The target was an EthD family reductase from Hyphomicrobiales, or possibly one domain of it: MSIGYFVRYEGQSQEPERFIDYYMNTHGTFMKAYPGIRSAIVHLPVQGWHDPLKINPGSSFMLGEFTFDSVEALNAALASEARIRAREDAGRFPHFEGKVTHQAFKKHILF

The starting design was an 84-residue minibinder: RRRLRRALRRLARVLRRLHRHRRRLPQLRRLRIPGSYRYTEEGITFTIAKVDGNYRVVADDGDDFYVYAFDPETGEFKLLMEFV

Structure prediction before any mutation:
Amino acid sequence: MSIGYFVRYEGQSQEPERFIDYYMNTHGTFMKAYPGIRSAIVHLPVQGWHDPLKINPGSSFMLGEFTFDSVEALNAALASEARIRAREDAGRFPHFEGKVTHQAFKKHILF
Amino acid sequence: RRRLRRALRRLARVLRRLHRHRRRLPQLRRLRIPGSYRYTEEGITFTIAKVDGNYRVVADDGDDFYVYAFDPETGEFKLLMEFV
């Protein structure tokens, strides 16, 4: 589990609970079929936290984290038929307006 | 992004005809999901479907990936999502 592929949703939905439900329960089934995928985690914003150092909080709507054993495994998943079906499913999302960005990271555990 | 704009204008005409006449057009390839179609113009692949009775259009030019809402009454596209 050395590669994290992050998909970041920057924007808003007119129906945020419906969007999240669709993503977790419908869109997630397409990503489950990615060859070599080890895990899929959906990160949702929490309320009520603050940093006394007055750090400005980020504003992402949702962050997807998908884990693979290597860059080669990630590349195979991104080229797969499962990825094509997931891409098509994005056209069926509930309302969302914004940008969706993608980045792959090498994971290093500090503790 | 002149290529995308031209392709969208042509697609708008096709989709307005589809909406008014409710019949299959040769420019649209019907997909497995009912009411879904594929359209290709200038190397851009469009996938058309309905979500809650409204047209959704996915544009994929191999580099960029966009999702639009389309209003058949005005013939206009509204950008919803940009995958970057």
């Amino acid at each position: 589990m050395s590669i994290g592929y992050f998909v970041r949703y920057e924007g808003q939905s007119q129906e945020p609970e419906r969007f999240i439900d669709y993503y977790m329960n419908t869109h997630g089934t397409f990503m489950k079929a990615y060859p070599g995928i080890r895990s899929a985690i959906v990160h949702l914003p929490v309320q009520g936290w603050h940093d006394p150092l007055k750090i400005n909080p980020g504003s992402s709507f949702m962050l997807g984290e998908f884990t693979f054993d290597s860059v080669e495994a990630l590349n195979a998943a991104l080229a797969s038929e499962a990825r094509i079906r997931a891409r098509e499913d994005a056209g069926r999302f509930p309302h969302f307006e914004g940008k969706v960005t993608h980045q792959a990271f090498k994971k290093h555990i500090l503790f | 992004r002149r290529r995308l704009r031209r392709a969208l204008r042509r697609l708008a005409r096709v989709l307005r005809r589809l909406h008014r006449h409710r019949r299959r057009l040769p420019q649209l390839r019907r997909l497995r999901i009912p009411g879904s179609y594929r359209y290709t113009e200038e190397g851009i692949t469009f996938t058309i479907a309905k979500v809650d009775g409204n047209y959704r259009v996915v544009a994929d030019d191999g580099d960029d990936f966009y999702v639009y809402a389309f209003d058949p009454e005005t013939g206009e596209f509204k950008l919803l999502m940009e995958f970057v």

The site combined a helical stretch of the target, from Arg87 to Arg92, with a loop and the strand running from Glu97 to His102. The binder laid its sheet against the helix and paired its last strand with the target's. Nothing here was measured: structures and outcomes alike were computed. Each mutant added one edit to the incumbent, the best design so far, and only improvements were carried forward.

The first mutant had tryptophan in place of Asp52, a binder loop residue that formed a salt bridge with the target's Arg18 and lay near its Glu15. For binding, the edit was predicted to be severely detrimental. No reliable pose emerged, so the cause was uncertain, though a bulky, neutral ring could not have replaced the charge pair.

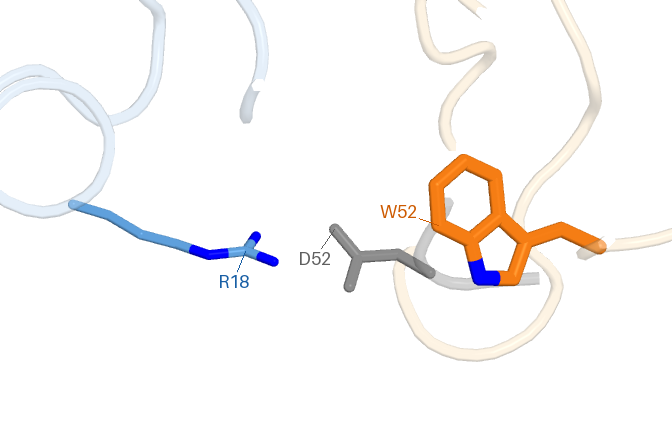
Tryptophan in place of Asp52, overlaid on the earlier pose near Arg18, with the old side chain gray, the new one orange and target residues blue. Dashes in these pictures mark polar contacts in a single prediction; the text follows the consensus of the predictions, so the two can differ.

Next came isoleucine in place of Val58, which only grazed the target's Gly91 from the binder's third strand. In silico, affinity was on par with the incumbent's. Isoleucine packed against Glu88 and Gly91, but the binder's Phe65 lost touch with Ala90, perhaps cancelling the gain.

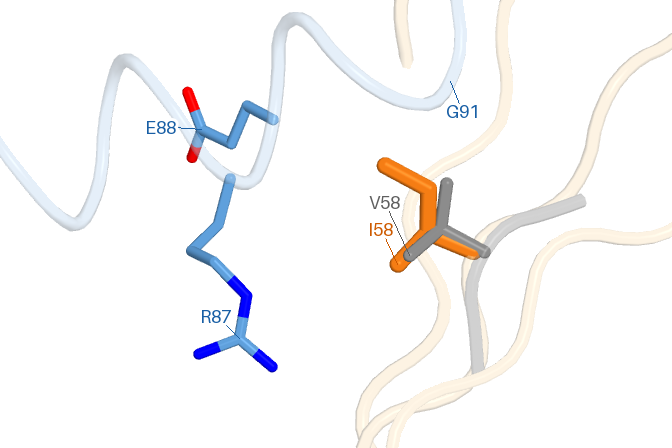
Isoleucine in place of Val58, with the target's Arg87, Glu88 and Gly91.

Phe65, on the fourth strand, rested against the target's Arg87 and Ala90. With leucine swapped in, the design was predicted to bind much like the incumbent. Leucine kept the Arg87 contact while the binder's Val67 took over Ala90, suggesting that the aromatic ring was dispensable.

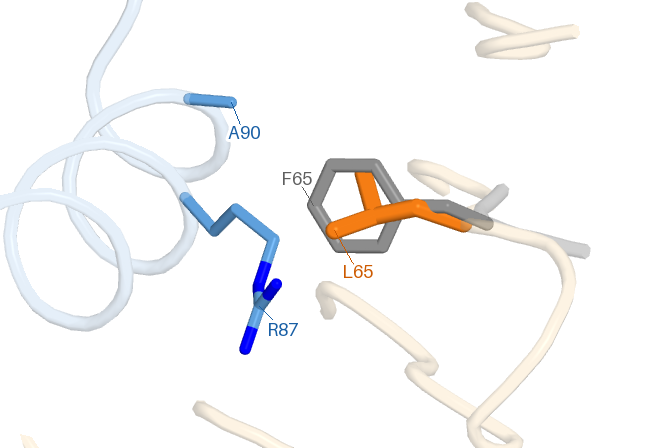
Leucine in place of Phe65, with the target's Arg87 and Ala90.

Another mutant put tyrosine in place of Glu82, a last-strand residue that packed against the target's Lys99 and made backbone hydrogen bonds to Gly98 and Val100. The edit was computed to be binding-neutral. Tyrosine preserved these contacts, as one might expect where the main chain does the bonding.

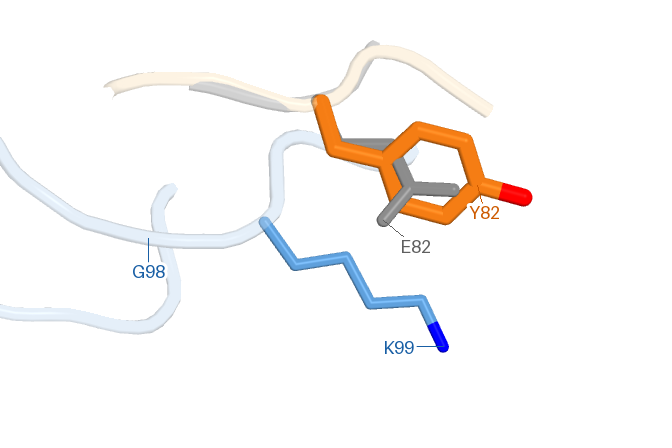
Tyrosine in place of Glu82, with the target's Gly98 and Lys99.

Methionine in place of Phe65 revisited the contact with the target's Arg87 and Ala90. The target was predicted to find this mutant a tighter partner, and it became the incumbent. Methionine lay against Arg87, the binder's Val67 met Ala90, and its Thr47 reached Glu88, although Val84 lost its backbone pairing with the target's His102. Leucine had made similar contacts without the one from Thr47, so the flexible, unbranched chain may have let the sheet settle better.

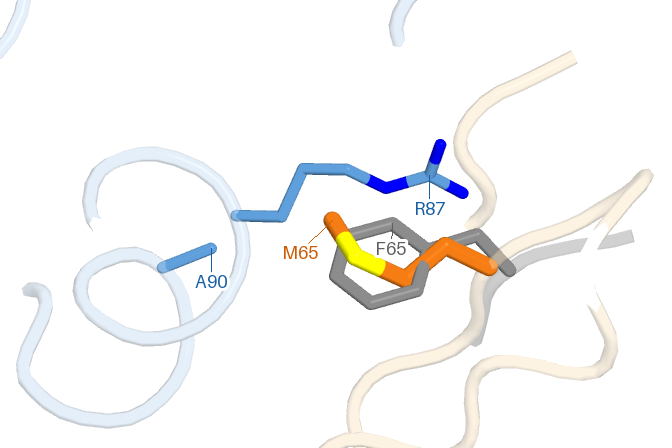
Methionine in place of Phe65, with the target's Arg87 and Ala90.

Val51, on the second strand, packed against the target's Arg92. Tyrosine in its place was detrimental to predicted binding. It kept that contact and added a hydrogen bond to Arg18, but the binder's Thr47 came away from Glu88. The larger ring may have nudged the sheet out of position.

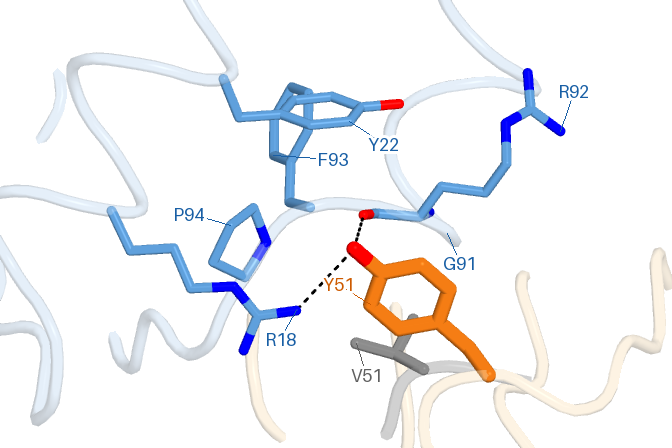
Tyrosine in place of Val51, with target residues including Arg18, Tyr22 and Arg92.

Tyrosine was also tried in place of Asp60, the third strand's salt-bridge partner for the target's Arg87. Computed affinity declined relative to the incumbent. The ring hardly met Arg87 or Glu88, and the binder also lost its Arg38 salt bridge to Glu88 and its packing through Ile33 and Thr47. The charge pair had probably helped anchor this whole face.

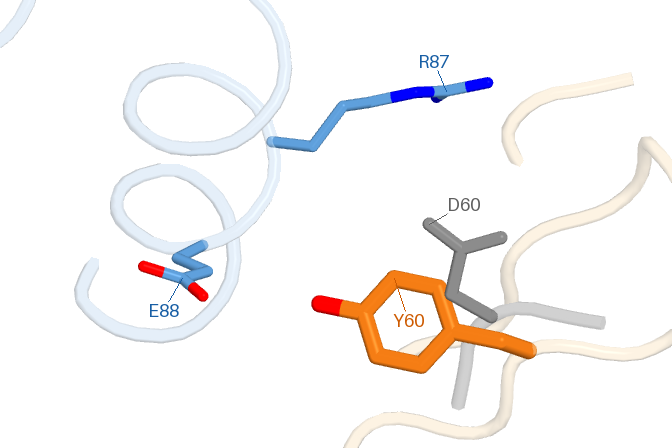
Tyrosine in place of Asp60, with the target's Arg87 and Glu88.

The next edit was arginine in place of Ile33, a loop residue that leaned on the target's Arg92. The design ended up a stronger predicted binder and took over as incumbent. Arginine formed a salt bridge with Asp89, hydrogen-bonded to Tyr22 and packed against Phe30 and Arg92. The binder's Pro34 backbone and Ser36 also gained hydrogen bonds to Arg92, and Ala49 packed against it. A long chain with a charged tip apparently suited this partly aromatic, partly acidic patch enough to outweigh the like charge of Arg92.

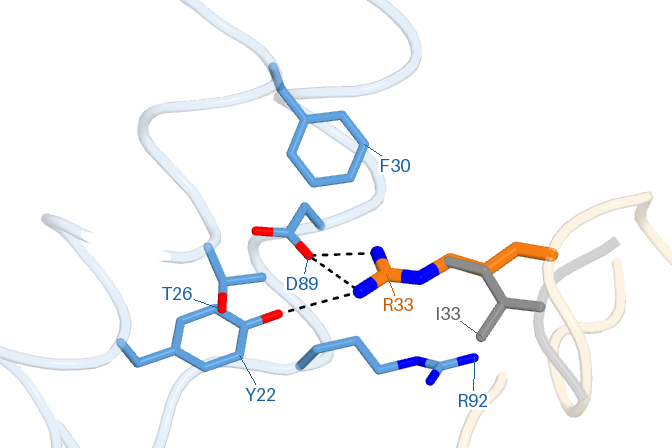
Arginine in place of Ile33, with the target's Tyr22, Thr26, Phe30, Asp89 and Arg92.

Aspartate then went in place of Val67, the fourth-strand residue now covering the target's Ala90. Applied to the incumbent, it disfavored binding in the model. It scarcely reached Ala90 or Gly91, while the binder's Asp52 lost its salt bridge to Arg18 and Arg33 slipped off Phe30. This small nonpolar patch probably offered a charge nothing to pair with.

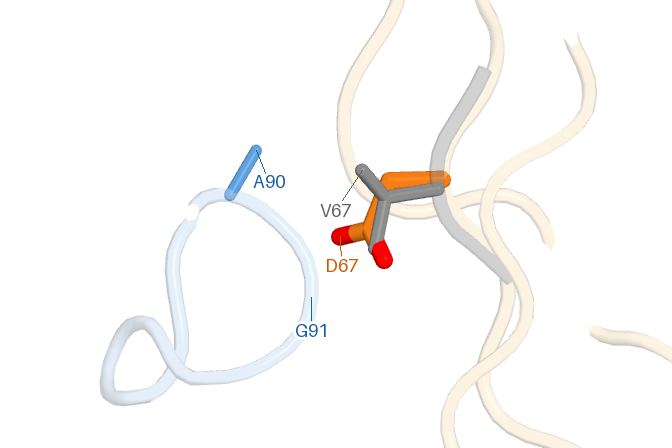
Aspartate in place of Val67, with the target's Ala90 and Gly91.

Glutamine in place of Glu82 removed a charge from the residue that lay against the target's Lys99 and paired with Gly98 and Val100. The target was expected to find it an essentially unchanged partner. The Lys99 packing went, the backbone bonds stayed, and the binder's Val84 regained its pairing with His102. As with tyrosine, the side chain seemed to matter little.

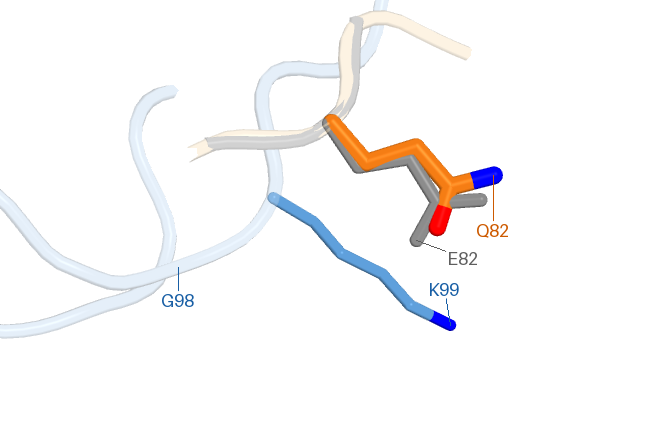
Glutamine in place of Glu82, with the target's Gly98 and Lys99.

On the same strand, Leu80 packed against the target's Glu97 and paired with the backbone of Gly98. Isoleucine in its place was predicted to be detrimental. Both contacts survived, but the binder's neighboring Met81 lost the target's Tyr9. Branching closer to the backbone may have disturbed the strand's fit.

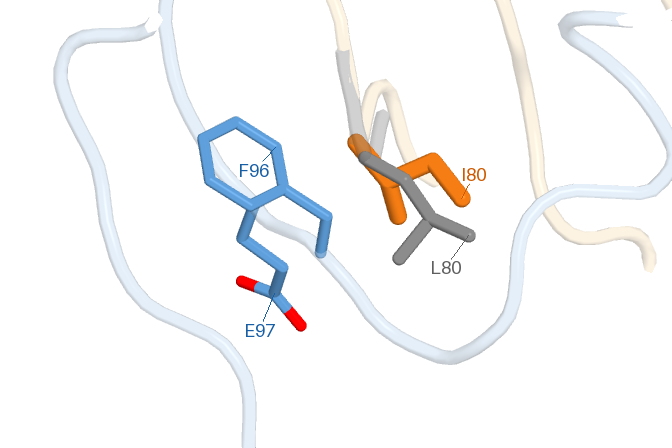
Isoleucine in place of Leu80, with the target's Phe96 and Glu97.

Another mutant carried phenylalanine in place of Val67, over the target's Ala90. In silico, affinity fell far below the incumbent's. The ring covered both Ala90 and Gly91, yet the binder's Arg33 left Phe30 and its Thr47 left Glu88. Bulk likely propped the surfaces apart; together with the aspartate result, this pointed to a spot for something small and nonpolar.

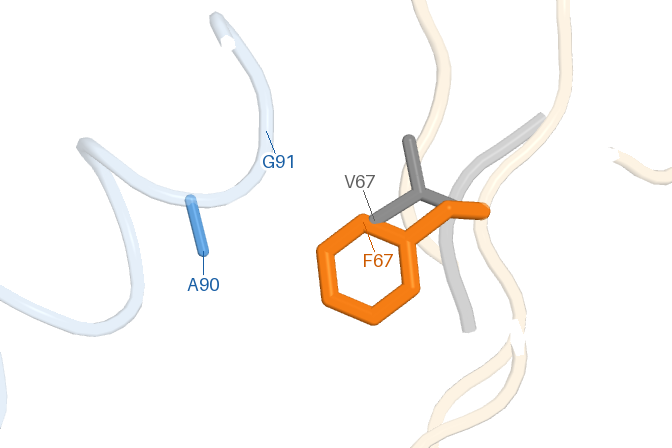
Phenylalanine in place of Val67, with the target's Ala90 and Gly91.

Arg56, on the third strand, hydrogen-bonded to the backbone of the target's Phe93. With methionine swapped in, the design became a weaker predicted binder. Methionine packed against Gly91 but could not donate that bond, and the binder's Asp52 and Arg33 lost Arg18 and Phe30, respectively. The arginine had probably steadied the contacts around it.

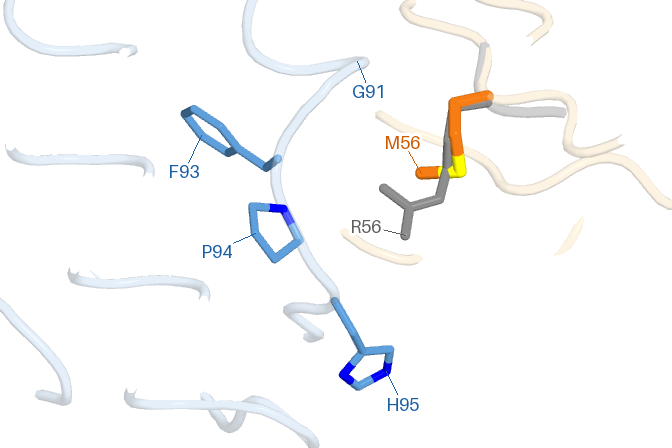
Methionine in place of Arg56, with the target's Gly91, Phe93, Pro94 and His95.

Glutamine was tried in place of Leu80, which lay against the target's Glu97 and paired with Gly98. The edit was computed to disfavor binding. The backbone bond held, but the packing on Glu97 disappeared. Since isoleucine had also fallen short, leucine's shape seemed to matter along with its nonpolar character.

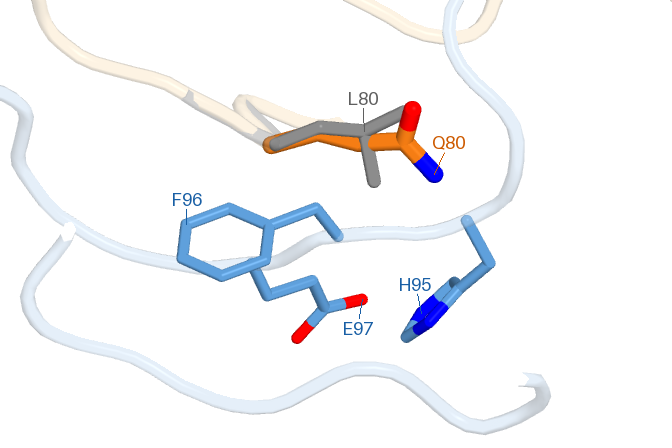
Glutamine in place of Leu80, with the target's His95, Phe96 and Glu97.

Glutamine also went in place of Ala49, a second-strand residue tucked against the target's Arg92. The target was predicted to find this mutant a looser partner. Glutamine kept that packing and added a hydrogen bond to the backbone of Glu88, so the contacts did not explain the decline.

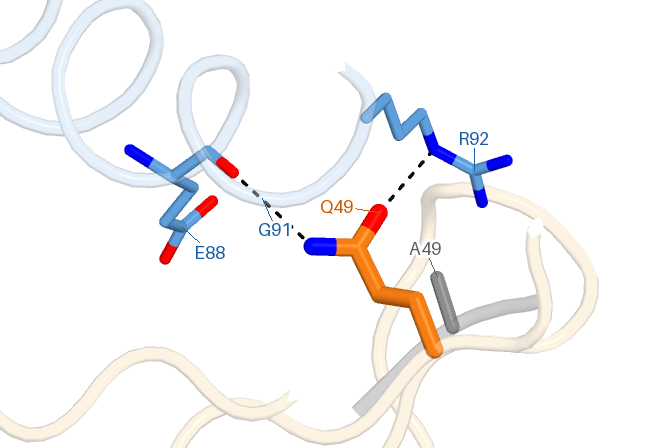
Glutamine in place of Ala49, with the target's Glu88, Gly91 and Arg92.

Glutamate in place of Arg56 reversed the charge of the residue bonded to the target's Phe93 backbone. For predicted binding, it was strongly detrimental. Glutamate only brushed Gly91, and the binder's Arg33 lost its hold on Tyr22, Phe30 and Asp89. Like methionine, it could not donate a hydrogen bond, and its negative charge may also have been repelled by backbone carbonyl oxygens.

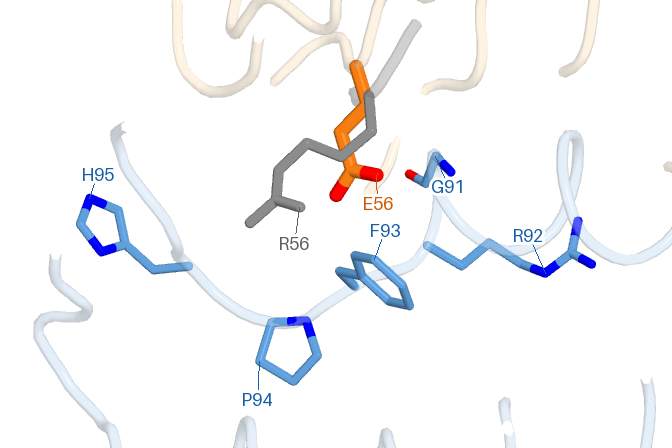
Glutamate in place of Arg56, with the target's Gly91 through His95.

Leucine in place of Lys78 changed a last-strand residue that formed a salt bridge with the target's Glu97. Computed affinity stayed about level with the incumbent's. Leucine made no lasting contact with the target, suggesting that this bridge had contributed little.

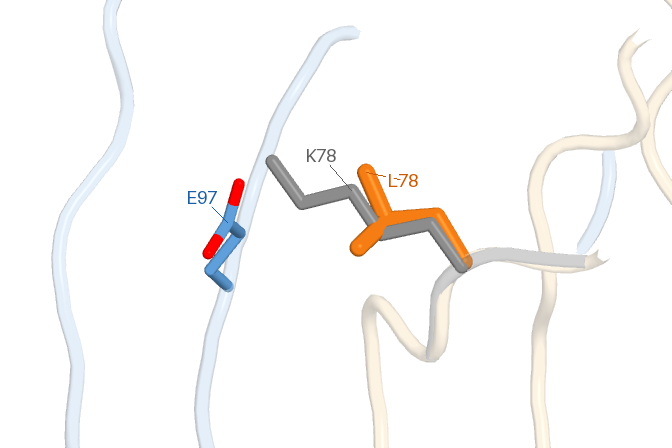
Leucine in place of Lys78, with the target's Glu97.

The best design overall carried methionine in place of Phe65 and arginine in place of Ile33. It had a confidently modelled interface and far better predicted binding than the start: RRRLRRALRRLARVLRRLHRHRRRLPQLRRLRRPGSYRYTEEGITFTIAKVDGNYRVVADDGDDMYVYAFDPETGEFKLLMEFV

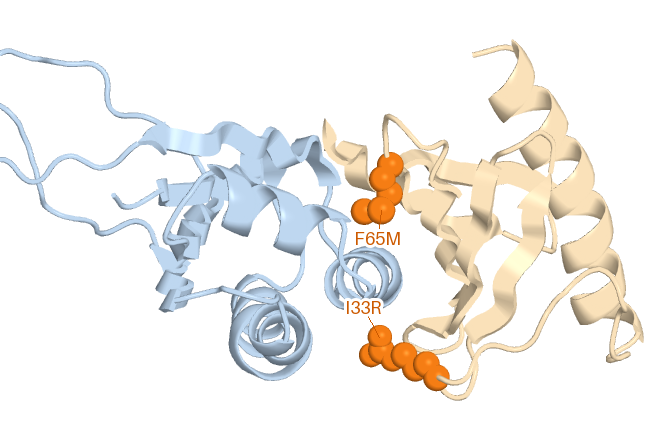
The final complex, with the target pale blue, the binder pale orange and the side chains that differ from the start as orange spheres.

For this target, the predictions favored a binder whose last strand paired with Gly98 and Val100. Leucine suited binder position 80, while positions 78 and 82 tolerated the substitutions tried. The binder's Met81 packed against Tyr9, Phe93 and Phe96, and its Phe83 against Ala90, Val100 and His102, though neither was varied.

Around the helix, the predictions favored arginine at binder position 33 to reach the target's Tyr22, Phe30 and Asp89, arginine at 56 for the Phe93 backbone, and aspartates at 52 and 60 facing Arg18 and Arg87. Flexible methionine did best at 65, and small nonpolar side chains at 49, 51 and 67. The edits to avoid were those that removed these charged anchors, put a charge against the target's Ala90, or added bulk at the small positions, even when it brought a new contact.